Tuning a nanobody against a glyoxalase-like bacterial protein

The surface this binder covers is a patchwork: parts of two helices, short stretches of strand and several loops, with nonpolar side chains set among mostly acidic ones. It belongs to a putative bacterial enzyme related to lactoylglutathione lyase, and the binder is a nanobody of 122 residues. All structures and outcomes here are computed, so statements about binding reflect predicted interface quality, with no experiment behind them.

Target sequence: MAKVLGVGGIFFKTQDAAALREWYARVLGLEISDWGMFFTPDMVKDKPGSGTVFSAFSADSDYFKPSEKEFMFNLIVDDMDGMLARAKEAGVWPVKQQEESYGRFAHIIDLEGRKIELWEPKPTPEQT

Starting nanobody: QVQLVESGGGLVQAGGSLRLSCAASGRTDSIRRMGWFRQAPGKERDIVAAILILVGYTYYADSVKGRFTISRDNAKNTVYLQMNSLKPEDTAVYYCNAMTFDKETKKLYTSWGQGTQVTVSS

This is the structural model for those sequences.
Amino acid sequence: MAKVLGVGGIFFKTQDAAALREWYARVLGLEISDWGMFFTPDMVKDKPGSGTVFSAFSADSDYFKPSEKEFMFNLIVDDMDGMLARAKEAGVWPVKQQEESYGRFAHIIDLEGRKIELWEPKPTPEQT
Amino acid sequence: QVQLVESGGGLVQAGGSLRLSCAASGRTDSIRRMGWFRQAPGKERDIVAAILILVGYTYYADSVKGRFTISRDNAKNTVYLQMNSLKPEDTAVYYCNAMTFDKETKKLYTSWGQGTQVTVSS
């Protein structure tokens, strides 16, 4: 029985690829080459509670605000305090932070107005 | 790479208005984002508003939405913060910030102004 096994990629357009790649590198430490960036399962093997969400929000949801894009990225981070310190040194402050049972979240806006939800996963006792 | 000079701060009664200006000079064609930040006594610096140059997009902290407006005059390389319905909790030093991308070095840089004091009396 054939199955979809997960999200294989996310592709988007930019008005200035060089500036955008440097933004992600400096703000988030994310090195994006000409062909993109590849995240492997091993990168989150020590982060129980992590995973990939594929979800549609209602058209009237305001969760992506202040972005006007029809999508939002969720990026898993290993250390929220360290990541936010890096972002702030580059001049990027979160527009929102929140704590939930599944982890810590912070929202930043990229150089072209995309909303990024940074997620530091937290395990439940049964998952550790 | 760019120099930023703020002006327009001062003392105002609650409910009043102020307009801050930030004049940019130097390599202003490299600017990719301009923004306003503030720091109240004993608190960390935090974002107030920003404008993304490539797409013309603006965004605001929740605490100032509907009261503050950021705008830019591209011809004069000046960014404004119109502050209406001011409250005592808006009292802070306000800083202008610019993020620039240098195509030669392929590096992003940030620049801060010296800050301008806004004091809102009750």

Residues are numbered sequentially along each chain, without an antibody numbering scheme. In the starting model, the nanobody's CDR3 lies against the target helix running from Ala18 to Arg26. CDR2 covers the target's Pro66 to Glu68 and Ile109 to Gly113, CDR1 reaches its Asp16, Gly91 and Leu111, and framework residues gather around its Trp93. Each design adds mutations to the working design, meaning the best one so far, and is compared with it.

Design 1. R33L, M99W and F101W come together. The binder's Arg33, in CDR1, hydrogen bonds to the backbone of target Gly91. In CDR3, Met99 only grazes the target's Trp23, Ala90 to Val92 and Leu111, while Phe101 rests on its Ala18, Ala19 and Glu22. This variant is predicted to engage the target far less strongly than the starting design, which stays in place. No reliable binding pose emerges. Losing a hydrogen bond donor and adding two bulky rings could each do harm, and this design cannot separate them.

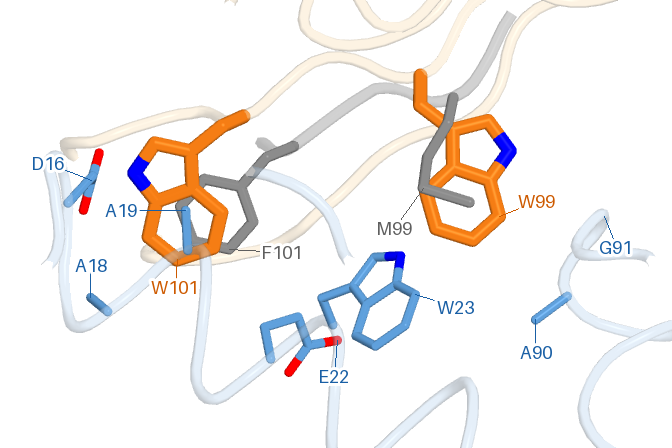
F101W and M99W near target Ala18, Ala19, Glu22, Trp23 and Gly91, with old side chains in gray, new ones in orange and target residues in blue. Each close-up shows one of several predicted models, with close polar atoms joined by dashes; the text follows the consensus of the predictions, so the two can differ.

Design 2. R33F alone replaces the binder arginine that bonds to the backbone of target Gly91. With it, the binder appears in the model to bind much less tightly, and the mutation is dropped. Again the complex has no trustworthy pose. An exposed backbone carbonyl needs a donor, which neither phenylalanine nor the earlier leucine can supply, so this polar link probably helps position the nanobody.

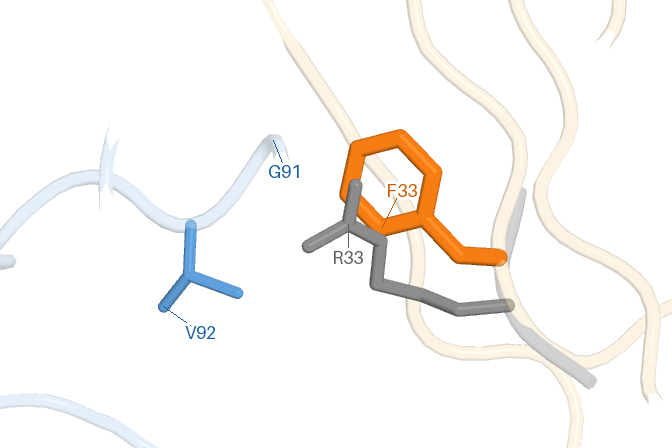
R33F beside target Gly91 and Val92.

Design 3. K103R, K106L and T110V all fall in CDR3. The binder's Lys103 has no lasting contact, Lys106 brushes target Glu22, and Thr110 sits loosely by target Arg26, Ala90 and Gly91. Given these mutations, the binder is expected to bind better, and all three enter the working design. Arg103 forms a salt bridge with target Asp16, Val110 settles onto target Ala90 and Gly91, and Leu106 only skims target Ala18 and Glu22. Arginine's broad charged tip suits a carboxylate, and valine trades threonine's hydroxyl for a methyl that suits a small nonpolar patch. Either could help, but the credit belongs to the set.

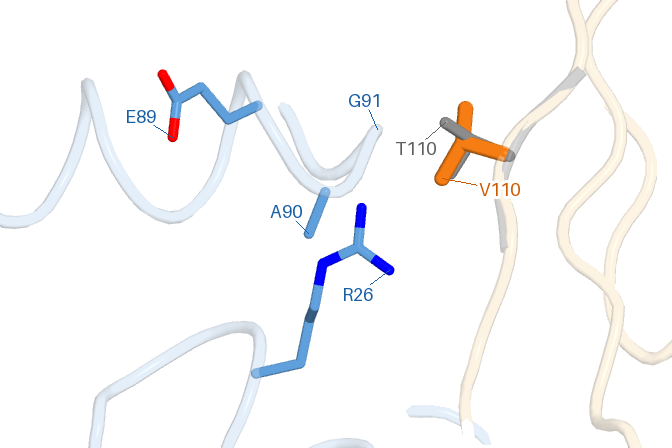
T110V with target Arg26, Glu89, Ala90 and Gly91.

Design 4. F101I swaps out the CDR3 ring that lies across target Ala18, Ala19 and Glu22. The predicted outcome is a large loss of binding, so Phe101 stays. Ile101 holds only Ala19, and the salt bridge from binder Arg103 to target Asp16 disappears. The binder's Tyr57 picks up contacts with target Pro66 and Ser67, which do not make up the difference. Alanines leave a helix face open and shallow, and a flat ring likely covers it better than a short, branched side chain.

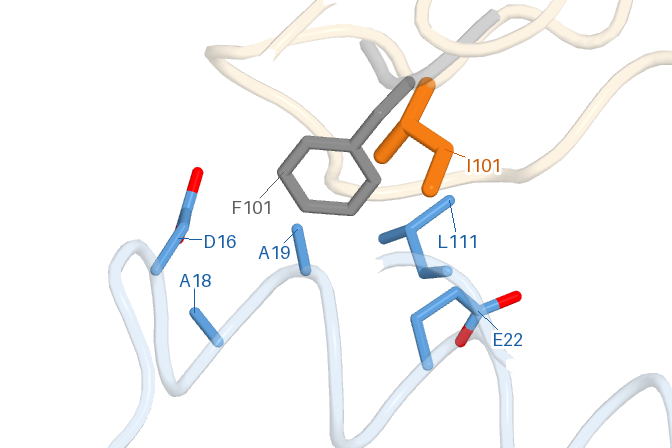
F101I with target Asp16, Ala18, Ala19, Glu22 and Leu111.

Design 5. Y57D puts an acid in CDR2, where the binder's tyrosine leans on target Glu68 and Gly113. If tested, it should come out about level with the working design, and it is not kept. Asp57 makes only glancing contact with target Lys69, Glu112 and Gly113, while binder Leu108 gains a backbone hydrogen bond to target Glu22. That the ring can go at so little cost suggests it contributes little here.

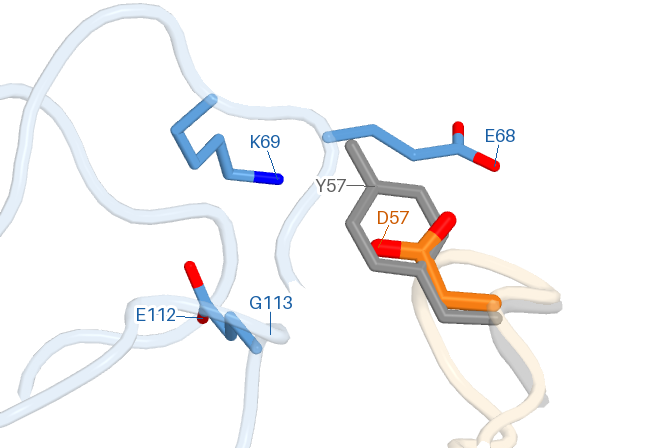
Y57D among target Glu68, Lys69, Glu112 and Gly113.

Design 6. N97Y enlarges a residue at the base of CDR3 that only just reaches target Gly91. The variant is modelled as engaging the target less strongly than the working design and is set aside. Tyr97 presses against Gly91 and hydrogen bonds to its backbone, but binder Arg33 loses that same partner and turns to the backbone of target Ile109 and Asp110. Binder Leu52 also comes off target Leu111. The tyrosine seems to win its contact by displacing a better arrangement.

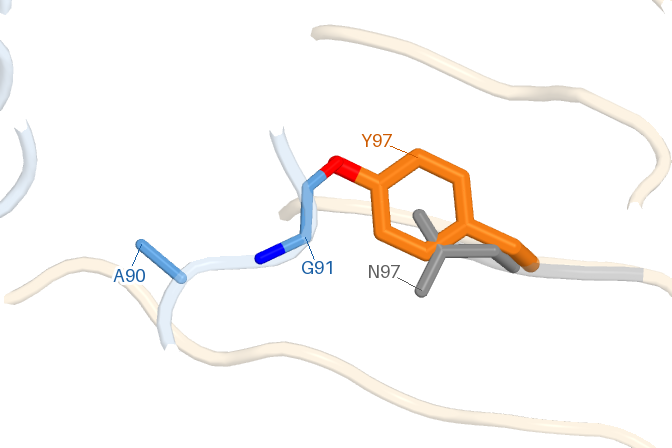
N97Y next to target Ala90 and Gly91.

Design 7. L54I reshapes a CDR2 residue in faint contact with target Gln15 and Asp16. With L54I, the binder appears to bind about as tightly in the prediction, and Leu54 is retained. Ile54 does rest against Gln15, but a nonpolar side chain meeting a polar one at the rim of the site probably has little to gain.

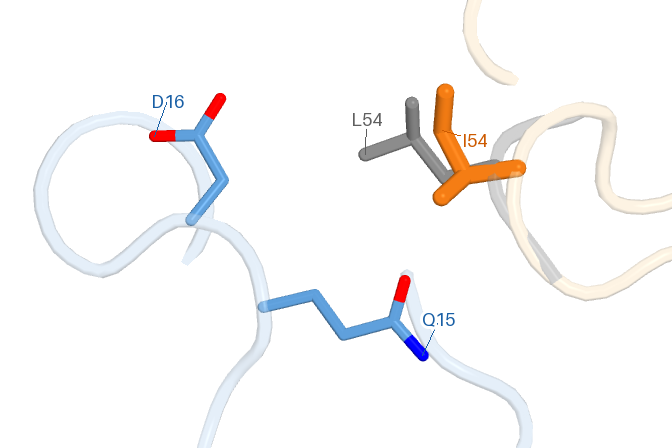
L54I beside target Gln15 and Asp16.

Design 8. Y57W, R103M and L108F alter two loops at once. The binder's Tyr57 lies on target Glu68 and Gly113, and Arg103 pairs with target Asp16. Leu108, in CDR3, nestles against target Glu22 and Trp23, with its backbone hydrogen bonded to target Arg26. Given this trio, the binder is expected to bind far worse, and none of it carries forward. The model finds no convincing pose. Methionine cannot form the salt bridge, and both other side chains grow, but the blame cannot be assigned to any one change.

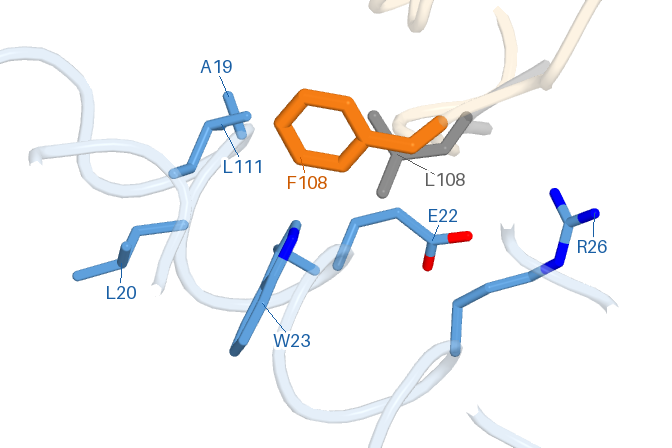
L108F, with the variant laid onto the earlier design's pose, near target Ala19, Glu22, Trp23, Arg26 and Leu111.

Design 9. Y57L returns to the binder tyrosine that sits on target Glu68 and Gly113. The computed outcome is a gain in binding, and Leu57 joins the working design. It fits against target Pro66 and Glu68, and the backbone of binder Leu108 bonds to target Glu22. That bond also appeared with Y57D, without benefit, so the leucine itself is the likelier cause. A compact nonpolar side chain may sit against the proline more snugly than a large ring, while aspartate offers little nonpolar surface.

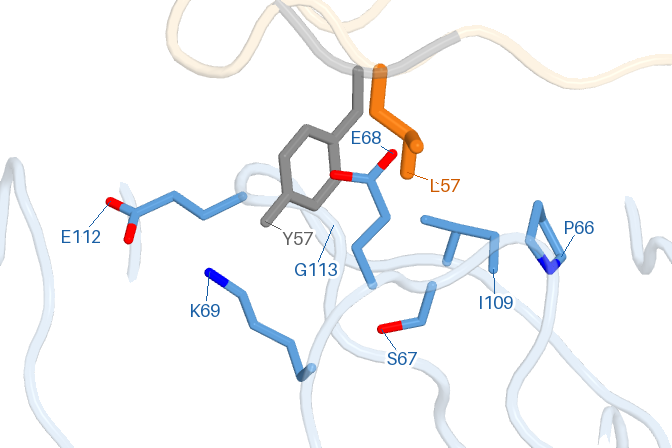
Y57L with target Pro66, Ser67, Glu68, Glu112 and Gly113.

Design 10. L108F is now tried alone. The binder's Leu108 contacts target Glu22 and Trp23, and its backbone bonds to target Glu22 and Arg26. If tested, this variant should come out behind the working design, so the leucine remains. Phe108 extends to target Ala19 and Leu111 and keeps the Arg26 bond, but the Glu22 bond goes, as does the contact between binder Leu52 and target Leu111. The ring touches more of the target, yet it probably crowds a space that leucine already fills.

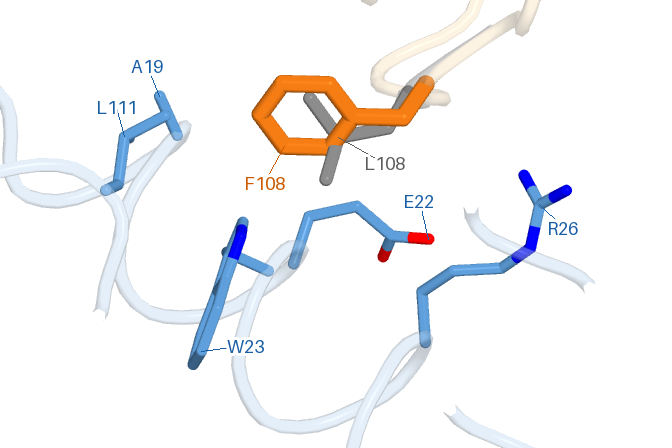
L108F against target Ala19, Glu22, Trp23, Arg26 and Leu111.

Design 11. F101Y adds a hydroxyl to the binder ring covering target Ala18, Ala19 and Glu22. The variant is predicted to engage the target less strongly than the working design and is left behind. Tyr101 touches the same residues, so the contacts do not explain the drop. One possibility is that the hydroxyl is partly shielded from water without finding a partner.

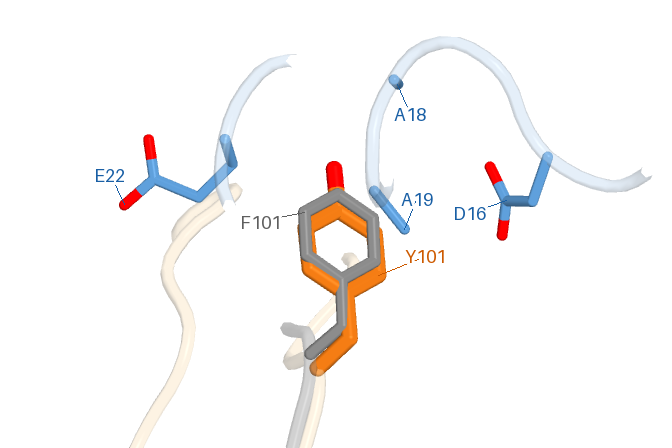
F101Y over target Asp16, Ala18, Ala19 and Glu22.

Design 12. L52R brings a positive charge to a CDR2 position that rests on target Leu111. With L52R, the modelled binder appears to bind far less tightly, and the mutation is discarded. No dependable pose is found. The target's Asp110 and Glu112 might seem inviting to an arginine, but the spot between them is a leucine, and burying a long charged side chain against it is likely costly.

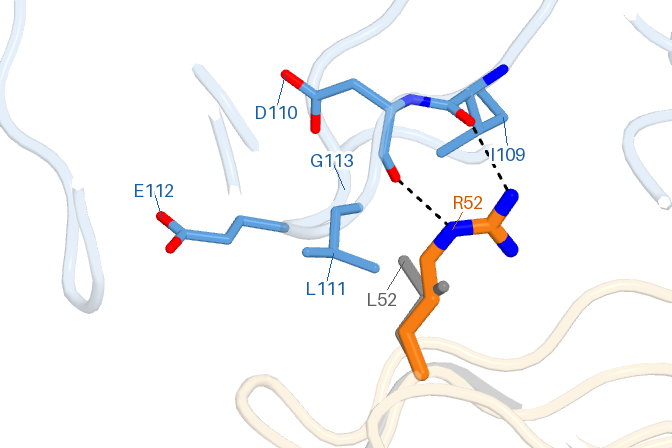
L52R by target Ile109, Asp110, Leu111, Glu112 and Gly113.

Design 13. Y109S removes a CDR3 ring that scarcely meets target Arg26. Given serine here, the binder is expected to bind about the same, and the working design keeps its tyrosine. Ser109 is just as loosely placed by Arg26, which suggests this side chain matters little to the interface. The backbone bond from binder Leu108 to target Glu22 vanishes at no evident cost, another hint that it is dispensable.

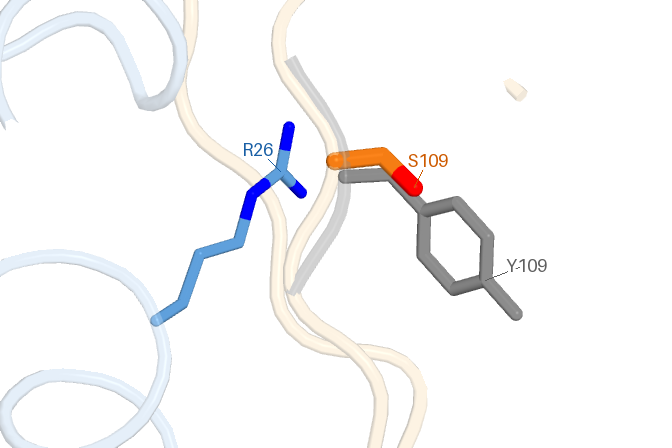
Y109S near target Arg26.

Design 14. V55Y, F101I and R103V arrive together. The binder's Val55, in CDR2, sits on target Glu112, Phe101 covers target Ala18, Ala19 and Glu22, and Arg103 bridges to target Asp16. The predicted outcome is a steep loss of binding, and the working design is unchanged. Tyr55 spans target Gln15 and Glu112, Ile101 touches target Ala19 and Leu111, and Val103 finds no stable partner. Binder Arg32 takes over the Asp16 salt bridge, while binder Leu52 leaves target Leu111. Since F101I alone was very damaging, it may account for much of this, leaving the other two hard to judge.

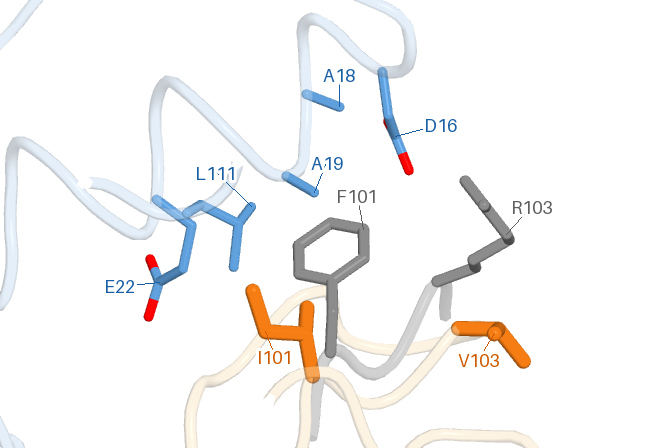
F101I and R103V with target Asp16, Ala18, Ala19, Glu22 and Leu111.

Design 15. R33K, L52I and G56D span CDR1 and CDR2. The binder's Arg33 bonds to the backbone of target Gly91, Leu52 lies on target Leu111, and Gly56 has no regular contact. If tested, the combination should come out roughly level with the working design, and it is not adopted. Lys33 preserves the Gly91 bond, Ile52 shifts to target Ile109 and Glu112, and Asp56 stays clear of the target. Binder Arg32 also pairs with target Asp16, and binder Leu54 meets target Gln15 and Glu112. Keeping a donor at 33 and an aliphatic residue at 52 probably explains the tolerance, though small gains and losses could be cancelling.

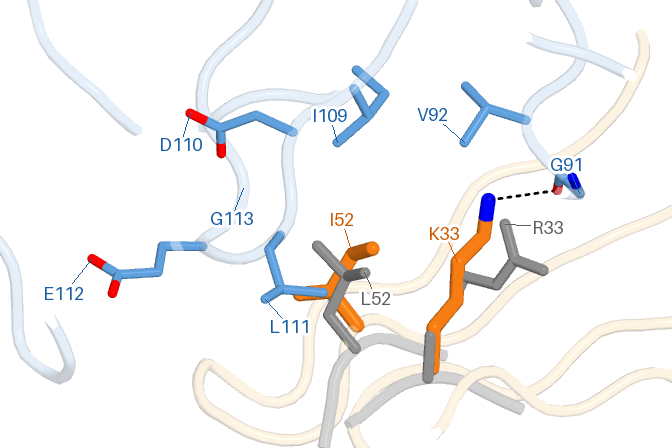
L52I and R33K with target Gly91, Val92, Ile109, Leu111 and Glu112.

Design 16. L52F, L54M and F101S change three nonpolar binder residues. Leu52 contacts target Leu111, Leu54 skims target Gln15, Asp16 and Glu112, and Phe101 lies over target Ala18, Ala19 and Glu22. The variant is computed to engage the target far less strongly than the working design and goes no further. It yields no credible pose. Serine strips away a ring that already looked important, though the extra bulk at 52 or the change at 54 may contribute.

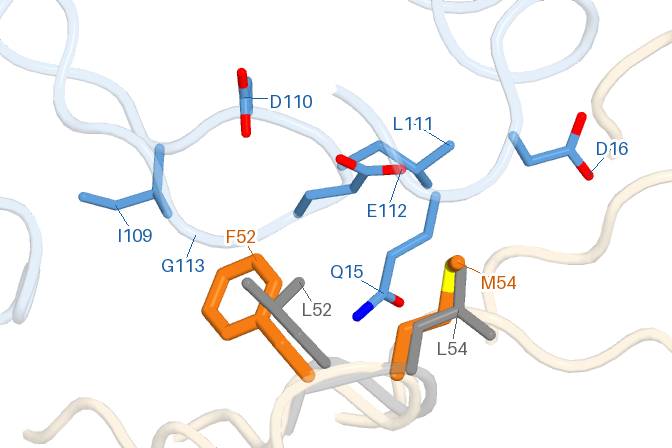
L52F and L54M near target Gln15, Asp16, Ile109, Leu111 and Glu112.

Design 17. L108Y replaces the binder leucine that sits against target Glu22 and Trp23 and bonds through its backbone to target Glu22 and Arg26. With L108Y, the binder appears to bind less tightly in the model, so Leu108 stays. Tyr108 adds contacts with target Ala19 and Leu111 and a hydrogen bond to the Ala19 backbone, and binder Met99 moves onto Leu111 too. However, the Glu22 bond is lost and binder Val110 lifts off target Ala90. As with phenylalanine, the ring seems to fit only by disturbing other parts of the interface.

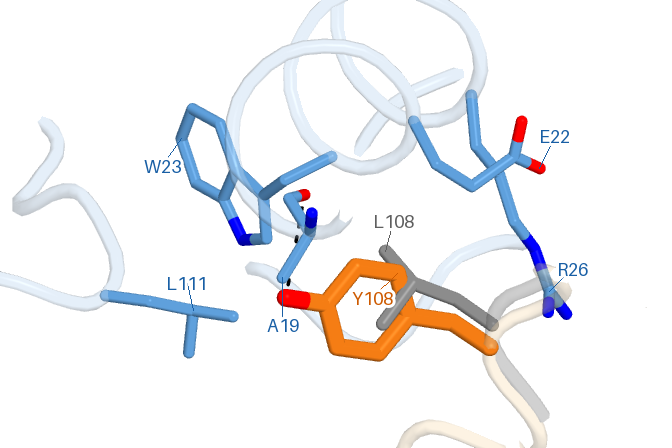
L108Y against target Ala19, Glu22, Trp23, Arg26 and Leu111.

Design 18. M99I changes a CDR3 methionine that, in the working design, rests on target Trp23. Given isoleucine, the binder is predicted to bind better, and the mutation is kept. Ile99 lies against target Gly91 instead. Trading one contact for another does not by itself explain the gain, but a compact, branched side chain may sit closely on the glycine while giving up less freedom than a flexible methionine.

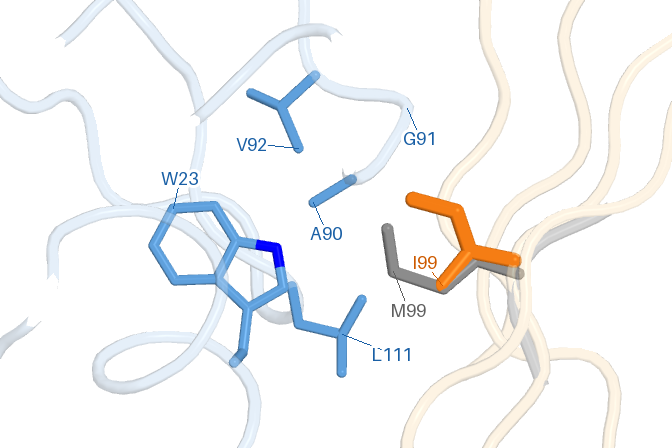
M99I among target Trp23, Ala90, Gly91, Val92 and Leu111.

The best design overall is design 18, which carries Y57L, M99I, K103R, K106L and T110V. Its modelled interface is a confident one, and it is predicted to bind far better than the starting nanobody.

Final nanobody: QVQLVESGGGLVQAGGSLRLSCAASGRTDSIRRMGWFRQAPGKERDIVAAILILVGLTYYADSVKGRFTISRDNAKNTVYLQMNSLKPEDTAVYYCNAITFDRETLKLYVSWGQGTQVTVSS

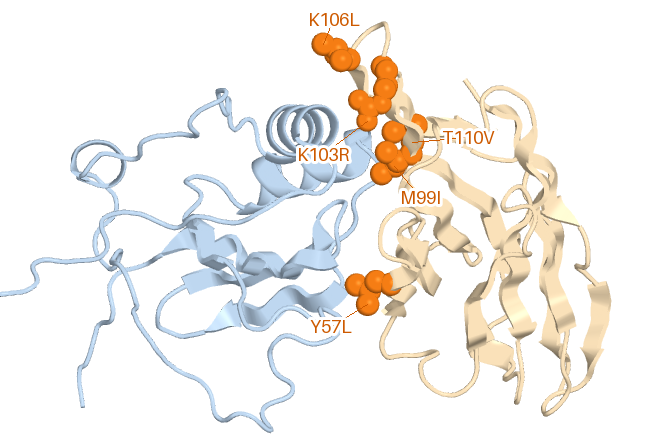
The final complex, with the target in pale blue, the binder in pale orange and the side chains that differ from the start as orange spheres.

So what does this target want from a binder? Along its Ala18 to Arg26 helix, the predictions favor phenylalanine at binder position 101 to cover the two alanines, and leucine at 108 against Glu22 and Trp23. Around the target's Gly91, they favor a hydrogen bond donor at binder position 33, arginine or possibly lysine, along with isoleucine at 99. Valine at 110, on target Ala90 and Gly91, and arginine at 103, paired with target Asp16, also belong to the favored design, although they arrived together with Leu106 and their separate worth is unknown.

In CDR2, the predictions favor medium-sized aliphatic residues: leucine at 52 on target Leu111, and leucine at 57 on target Pro66. The binder's Phe37, Ile47 and Trp112 surround target Trp93, and its Tyr59 covers target Pro66, Val95 and Ile109. These contacts are present at both start and finish, but no mutation tests them. Binder positions 54 and 109 look more forgiving.

The predictions argue against arginine at 52, a nonpolar residue at 33, a smaller or more polar side chain at 101, and aromatic rings at 97 or 108. Those rings add contacts of their own while breaking others, so on this surface the models favor side chains that fit the available space and leave their neighbors in place.